How does a small helical protein get a grip on a surface made largely of loops, where charged groups sit side by side with hydrophobic ones? Any polar group it buries gives up water and needs something in return. That is the problem posed by our target, an RNA methyltransferase from Bacteroidota.

Here is the target sequence, which may be one domain of the enzyme: MKKLILDELNRKTTEEFKQAAKKPVIIILDNIRSLHNIGAVFRTADAFLIQKIYLCGITACPPHKEIRKTALGATETVEWEYREDVMQLLKELKEQSVCTIALEQTEGSVMLQDFTLKPDTVYALIFGNEVKGVQQSVVDNCDAVIEIPQEGTKHSLNVSVSAGIAMWDFYRKIAQL

And here is our starting minibinder, 70 residues long: REEFREELLEITEQGPLDDEQELEAFRLMREAAAEAAAENGGNEEIYREYSEEYSEIFEEYWRQQEEAEQ

Modelled complex:
């Protein structure tokens, strides 16, 4: 098998991205500390046609040079909005019939691979602080909690990696609807 | 806004912030950067420069908190 060169990839232009139908997936970053992680999430969201990113609490926003280093222009394509109060955001999303899901290790969580998507439903995936995780109040007020199974030596995955795994899984599942 | 930058440094040097104190400091940082940009005709580069300076203070603060916890 031969590696493709850049000209063979047929990636969208910014304008083509803006015109493309987005997947019914929203990403919520609540209290993310690392600028590197924020930019990585933007880049991944661009790749999978994510509908929107909400940046909450202490999460920094574009424009920012350290975000740009990992986002590689995705802050100019992926729609995003700052919302200081994630709990108010959750209330608004629920009023819009968006299914809210916390990515967290909890009792009673559903493993990511076992979570089944419904057609005609928008999903919001909430990721939390690199040290503290998703706030308990957010967990308590989401429609579901999903966990990525792990068997290694570490307690958790890097948040941008967790977001990437979750976005790919939802992207794949939506393609099968 | 050297005045706010010095205030933020003082706050972070006094010890660990709780979640509410972190959010308040972050809010003040965003307001200071936005105000600086507004004083310069809404200049986005000015906003970016100020927000980057303040973010570096936060990153150093969090790094020090992790080291103090050993």
């Amino acid at each position: 098998m031969k590696k493709l060169i850049l000209d063979e990839l047929n990636r969208k232009t910014t304008e083509e991205f803006k015109q493309a139908a987005k997947k019914p997936v929203i990403i919520i970053l609540d209290n993310i500390r690392s600028l590197h992680n924020i930019g990585a999430v933007f880049r991944t969201a661009d790749a999978f046609l994510i509908q929107k990113i909400y940046l909450c609490g202490i999460t920094a926003c574009p424009p920012h040079k350290e975000i740009r280093k990992t986002a590689l222009g995705a802050t100019e394509t992926v729609e995003w909005e700052y919302r200081e109060d994630v709990m108010q955001l959750l209330k608004e999303l629920k009023e819009q019939s968006v299914c809210t899901i916390a990515l967290e290790q909890t009792e009673g969580s559903v493993m990511l691979q076992d979570f089944t998507l419904k057609p005609d439903t928008v999903y919001a995936l909430i990721f939390g602080n690199e040290v503290k995780g998703v706030q308990q109040s957010v967990v308590d007020n989401c429609d579901a909690v999903i966990e990525i199974p792990q068997e290694g030596t570490k307690h958790s995955l890097n948040v941008s990696v967790s977001a990437g795994i979750a976005m790919w899984d939802f992207y794949r599942k939506i393609a099968q609807l | 806004r050297e005045e706010f930058r010095e205030e933020l440094l003082e706050i972070t040097e006094q010890g660990p912030l709780d979640d509410e104190q972190e959010l308040e400091a972050f809010r003040l940082m965003r307001e200071a950067a936005a105000e600086a940009a507004a004083e310069n005709g809404g200049n986005e580069e000015i906003y970016r420069e100020y927000s980057e300076e303040y973010s570096e203070i936060f990153e150093e603060y969090w790094r020090q908190q992790e080291e103090a916890e050993q």

All the structures and binding outcomes that follow are computed, not measured.

In the first trial, adding S55D/F58M to the binder should make binding no different. The starting design has no reliably placed complex to compare with. In the variant's third helix, Asp55 rests against the target's Leu35 and His64, while Met58 finds no lasting partner. We keep the starting sequence.

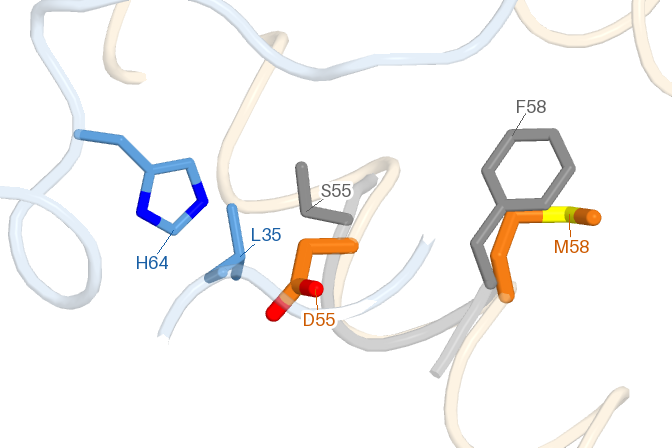
S55D/F58M near target Leu35 and His64, with old side chains in gray, new ones in orange and target residues in blue. Here and below, any dashes link polar atoms that lie close in one sampled model; a bond that most other predictions lack is treated as absent in the text.

What R48E/E59Q produces, also on helix 3, is tighter predicted binding. We now have a defined complex. Binder Glu48 lies against target Pro63 and His64, hydrogen-bonds to the backbone of Lys65 and forms a salt bridge with Arg68. Binder Gln59 hydrogen-bonds to the backbone of target Arg33 and touches Leu35. Plausibly the old arginine was repelled by Arg68, although we cannot divide the credit between the substitutions. Both go forward.

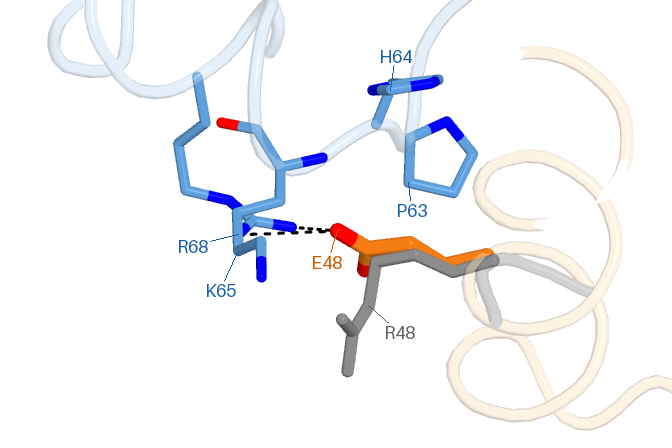
R48E beside target Pro63, His64, Lys65 and Arg68.

Seemingly, the E31Q/I46V variant's predicted affinity is about the same as that of the best design so far. These positions, on helices 2 and 3, make no persistent contact with the target before or after, and we leave them as they were.

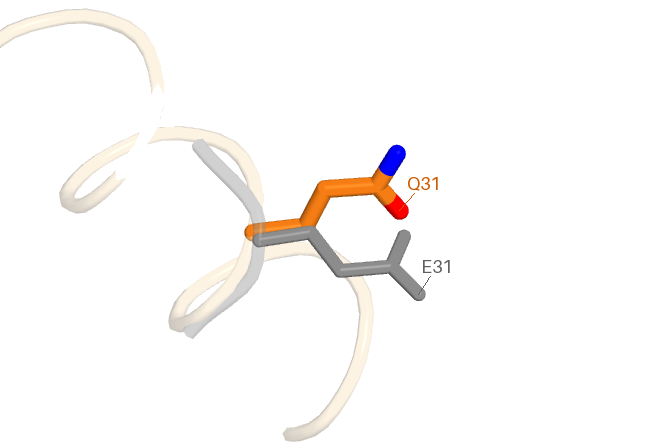
E31Q, with no target residue near enough to draw.

Adding R27E/E52S should make binding weaker. Arg27, on binder helix 2, has a salt bridge with target Glu84. A glutamate there gains a hydrogen bond to target Tyr82, but puts two negative charges together. On helix 3, Ser52 keeps Glu52's hydrogen bond to the backbone of target Lys65 but loses contact with His64. Elsewhere, binder Phe26 leaves Tyr82, and binder Glu48 gains a bond to the His64 backbone. Repulsion and lost packing probably outweigh the new bonds, and we drop the pair.

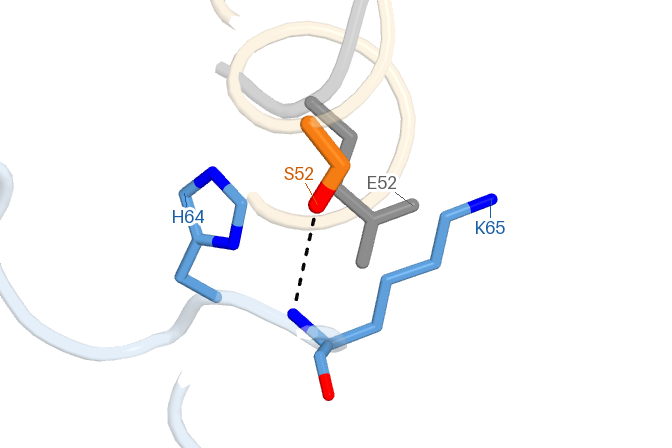
E52S with target His64 and Lys65.

What L23N produces is weaker predicted binding. Leu23, on helix 2, nestles against target Gly57 and Glu84, and with asparagine the binder can no longer be placed reliably. This is a single substitution, so the inference is fairly direct: the spot seems to suit a hydrophobic side chain better than a small amide that prefers water. Leucine stays.

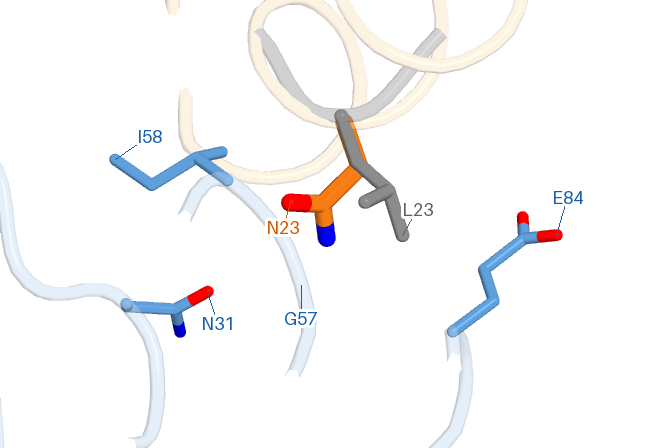
L23N among target Asn31, Gly57, Ile58 and Glu84.

The E48W/W62E variant's computed affinity, compared with that of the best design so far, is far lower. Tryptophan cannot reproduce Glu48's salt bridge to target Arg68. Farther along helix 3, glutamate replaces the broad ring that Trp62 lays against target Arg33 and Ile58. No dependable complex remains. Either loss could be responsible, and we keep neither substitution.

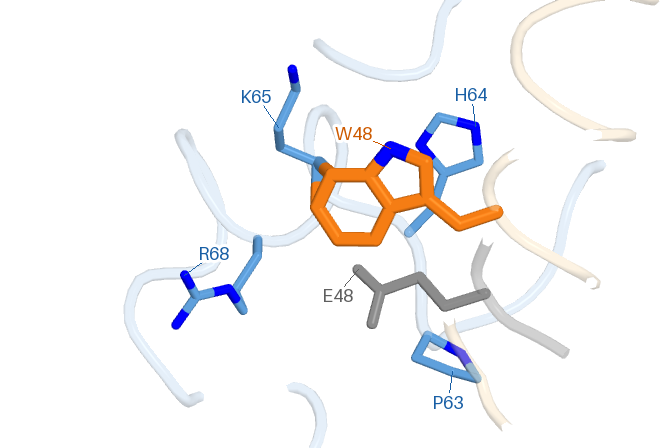
E48W with target Pro63, His64, Lys65 and Arg68.

Adding E44V/E66W, at opposite ends of helix 3, should leave binding about where it is. Val44 sits against target Pro63, which Glu44 only grazes, while Trp66 gives up Glu66's salt bridge to target Arg33 and finds nothing steady instead. Perhaps gain and loss cancel, or perhaps neither matters much. The best design so far stands.

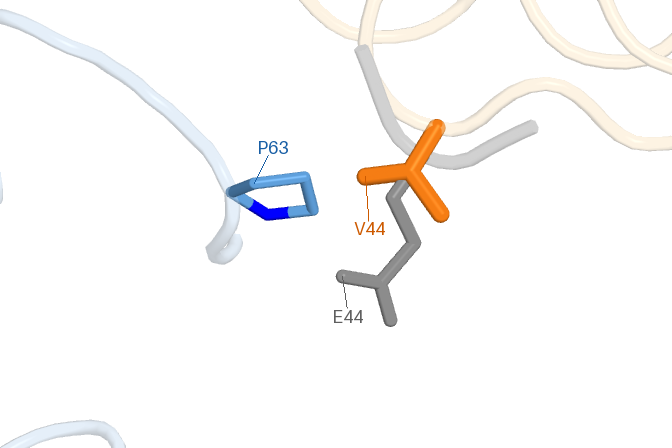
E44V next to target Pro63.

What R27D/E48N produces is much weaker predicted binding, with no well-defined complex. Consider the charges: Asp27 puts an acid where arginine paired with target Glu84, and Asn48 is a shorter, neutral stand-in for the partner of target Arg68. Losing salt bridges on both helices is a likely explanation, and we discard the pair.

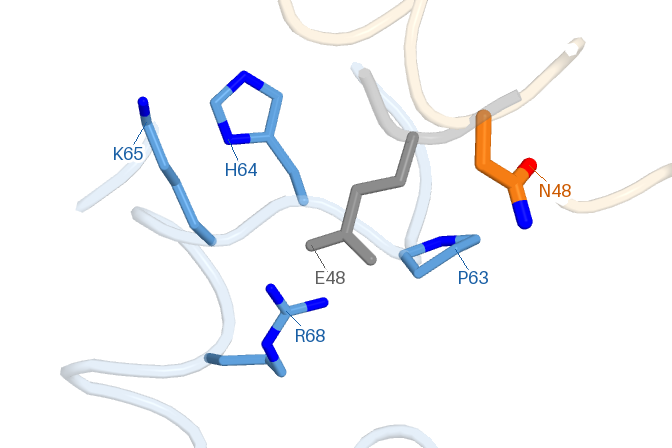
E48N alongside target Pro63, His64, Lys65 and Arg68.

For the E48K/E52L variant, modelled affinity is far lower than for the best design so far, and the binder's position is again uncertain. Lys48 would bring positive charge toward target Lys65 and Arg68, and Leu52 cannot make Glu52's hydrogen bond to the target backbone. The charge reversal is a reasonable suspect, but this trial cannot tell us what leucine does alone. Neither is kept.

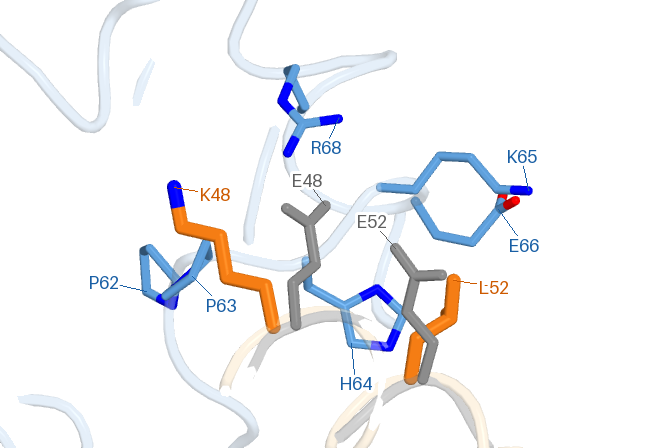
E48K/E52L laid onto the earlier design's pose, near target residues including Pro63, His64, Lys65 and Arg68.

Adding Y54A should make binding much tighter. Yet neither tyrosine nor alanine at this helix 3 position has a steady contact with the target, so the contacts do not explain the gain. Alanine favors helices, and removing a bulky ring might let the binder settle differently, but that is conjecture. We carry Ala54 forward.

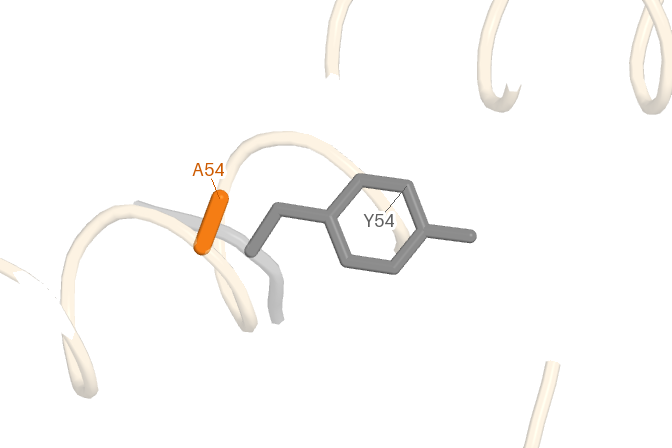
Y54A, with no target residue close enough to show.

What L23K/E66I produces is weaker predicted binding. Lys23 loses leucine's fit against target Gly57 and Glu84 and merely brushes Asn31, Ile58 and Gln135. Binder Glu66 by now only skims target Val131, and Ile66 has no stable partner. Together with the asparagine result, this suggests that position 23 prefers a nonpolar side chain, even with an acid nearby. We set both substitutions aside.

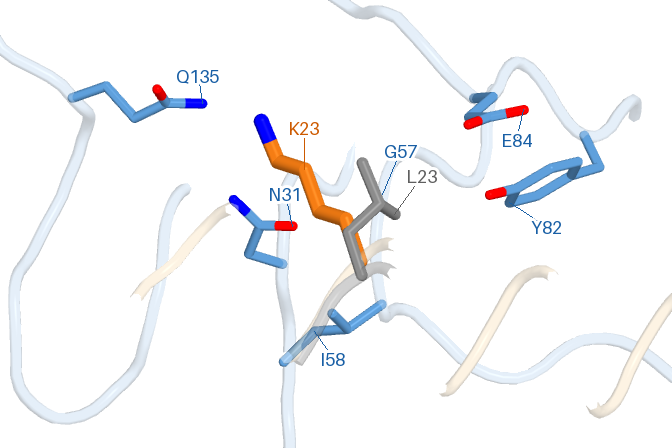
L23K among target Asn31, Gly57, Ile58, Tyr82, Glu84 and Gln135.

Seemingly, the T12V/E52V variant's predicted affinity is higher than that of the best design so far. Position 12, on helix 1, has no steady target contact in either form. Val52 stays against target His64 and Lys65 without glutamate's hydrogen bond, and binder Tyr47 comes away from target Pro63. Valine may cover this patch at a lower cost in shed water, or Val12 may help the fold. We adopt both.

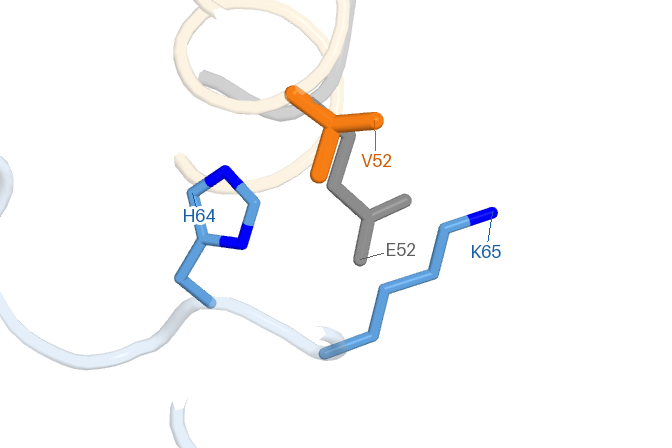
E52V against target His64 and Lys65.

Adding V52E/S55T should make binding weaker. Glu52 recovers its hydrogen bond to the backbone of target Lys65, and binder Tyr47 returns to target Pro63. Thr55 retains serine's hydrogen bond to target His64 but loses the close packing there. So restoring a hydrogen bond need not improve a design. The result fits a preference for valine at 52, though threonine may share the blame, and we retain Val52 and Ser55.

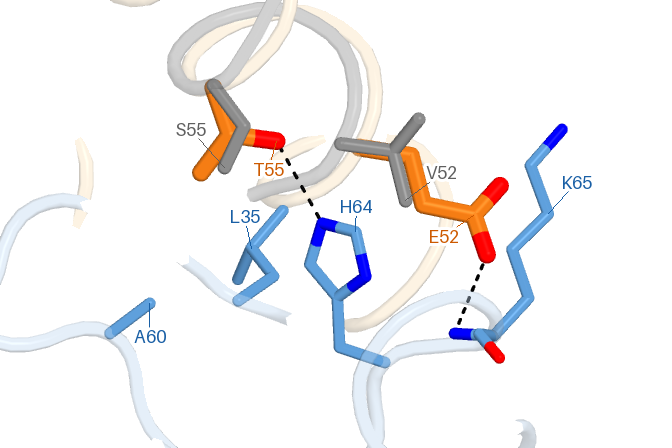
V52E/S55T with target Leu35, Ala60, His64 and Lys65.

What F26P/V52A produces is much weaker predicted binding. Phe26 leans on target Ile58, whereas Pro26 only grazes it and Gly57. Ala52 scarcely reaches target His64 and loses Lys65. Binder Leu23 also slips off target Glu84, although binder Glu44 and Tyr47 now meet Pro63. Proline may distort helix 2, and alanine may be too small for its patch. We take neither.

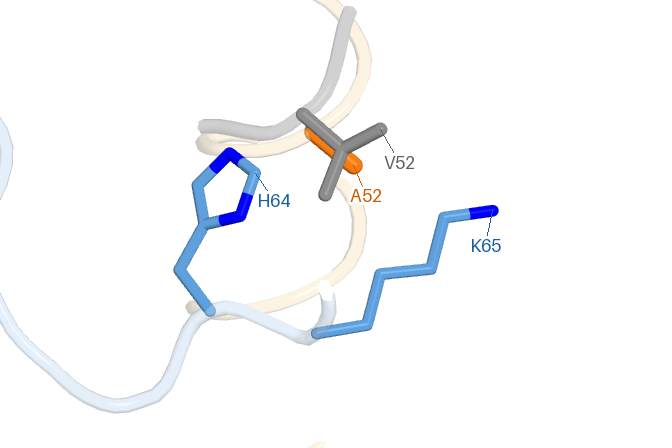
V52A near target His64 and Lys65.

The F26A variant's computed affinity is about the same as that of the best design so far. Alanine still contacts target Ile58, so the aromatic ring looks dispensable. The previous loss therefore more likely reflects proline's effect on the backbone, the smaller residue at 52, or both. Phe26 stays.

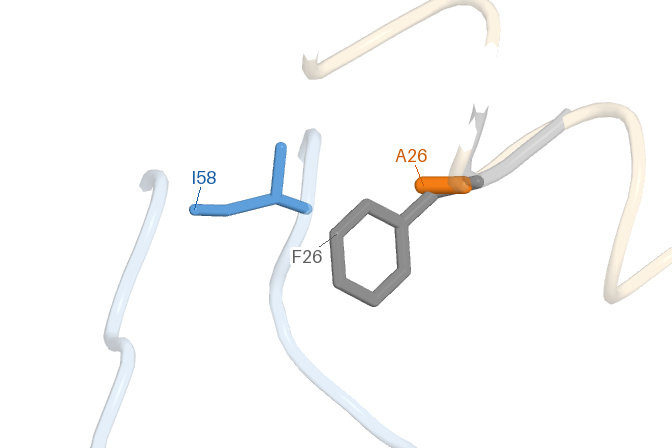
F26A beside target Ile58.

The best design overall thus carries T12V/R48E/E52V/Y54A/E59Q. It is predicted to bind far better than the start, through a confidently modelled interface.

Here is its sequence: REEFREELLEIVEQGPLDDEQELEAFRLMREAAAEAAAENGGNEEIYEEYSVEASEIFQEYWRQQEEAEQ

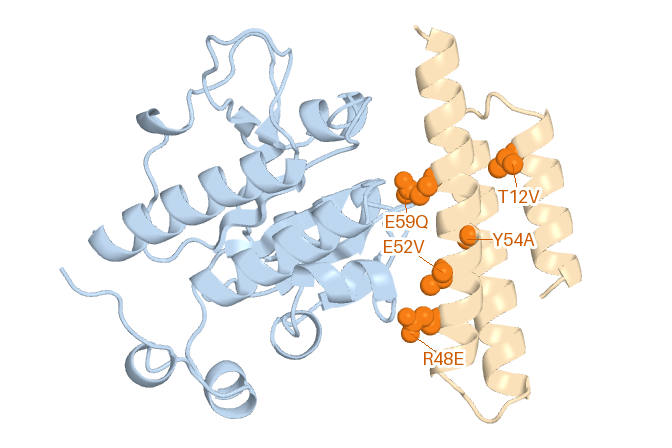
The whole final complex, with the target in pale blue, the binder in pale orange and side chains that differ from the start as orange spheres.

So what does this target want from a binder? On helix 2, the predictions favor a hydrophobic Leu23 against target Gly57 and Glu84, and a positive Arg27 paired with Glu84. Position 26 can meet target Ile58 with either phenylalanine or alanine. The modelled interface also joins binder Arg30 to target Tyr82 and Glu84, and binder Asp19 to target Lys132, though no trial tests these.

On helix 3, they favor an acidic Glu48 facing target Arg68, a compact nonpolar Val52 against His64 and Lys65, a small hydroxyl-bearing Ser55 at His64, the amide of Gln59 at the Arg33 backbone, and an aromatic Trp62 over Arg33 and Ile58. Those preferences rest on paired substitutions. The clearest single gain is alanine in place of tyrosine at 54, outside the direct contacts.

The predictions argue against asparagine or lysine at 23 and, with the same caution about pairs, against an acid at 27 or 62, proline at 26, and giving up the negative charge at 48.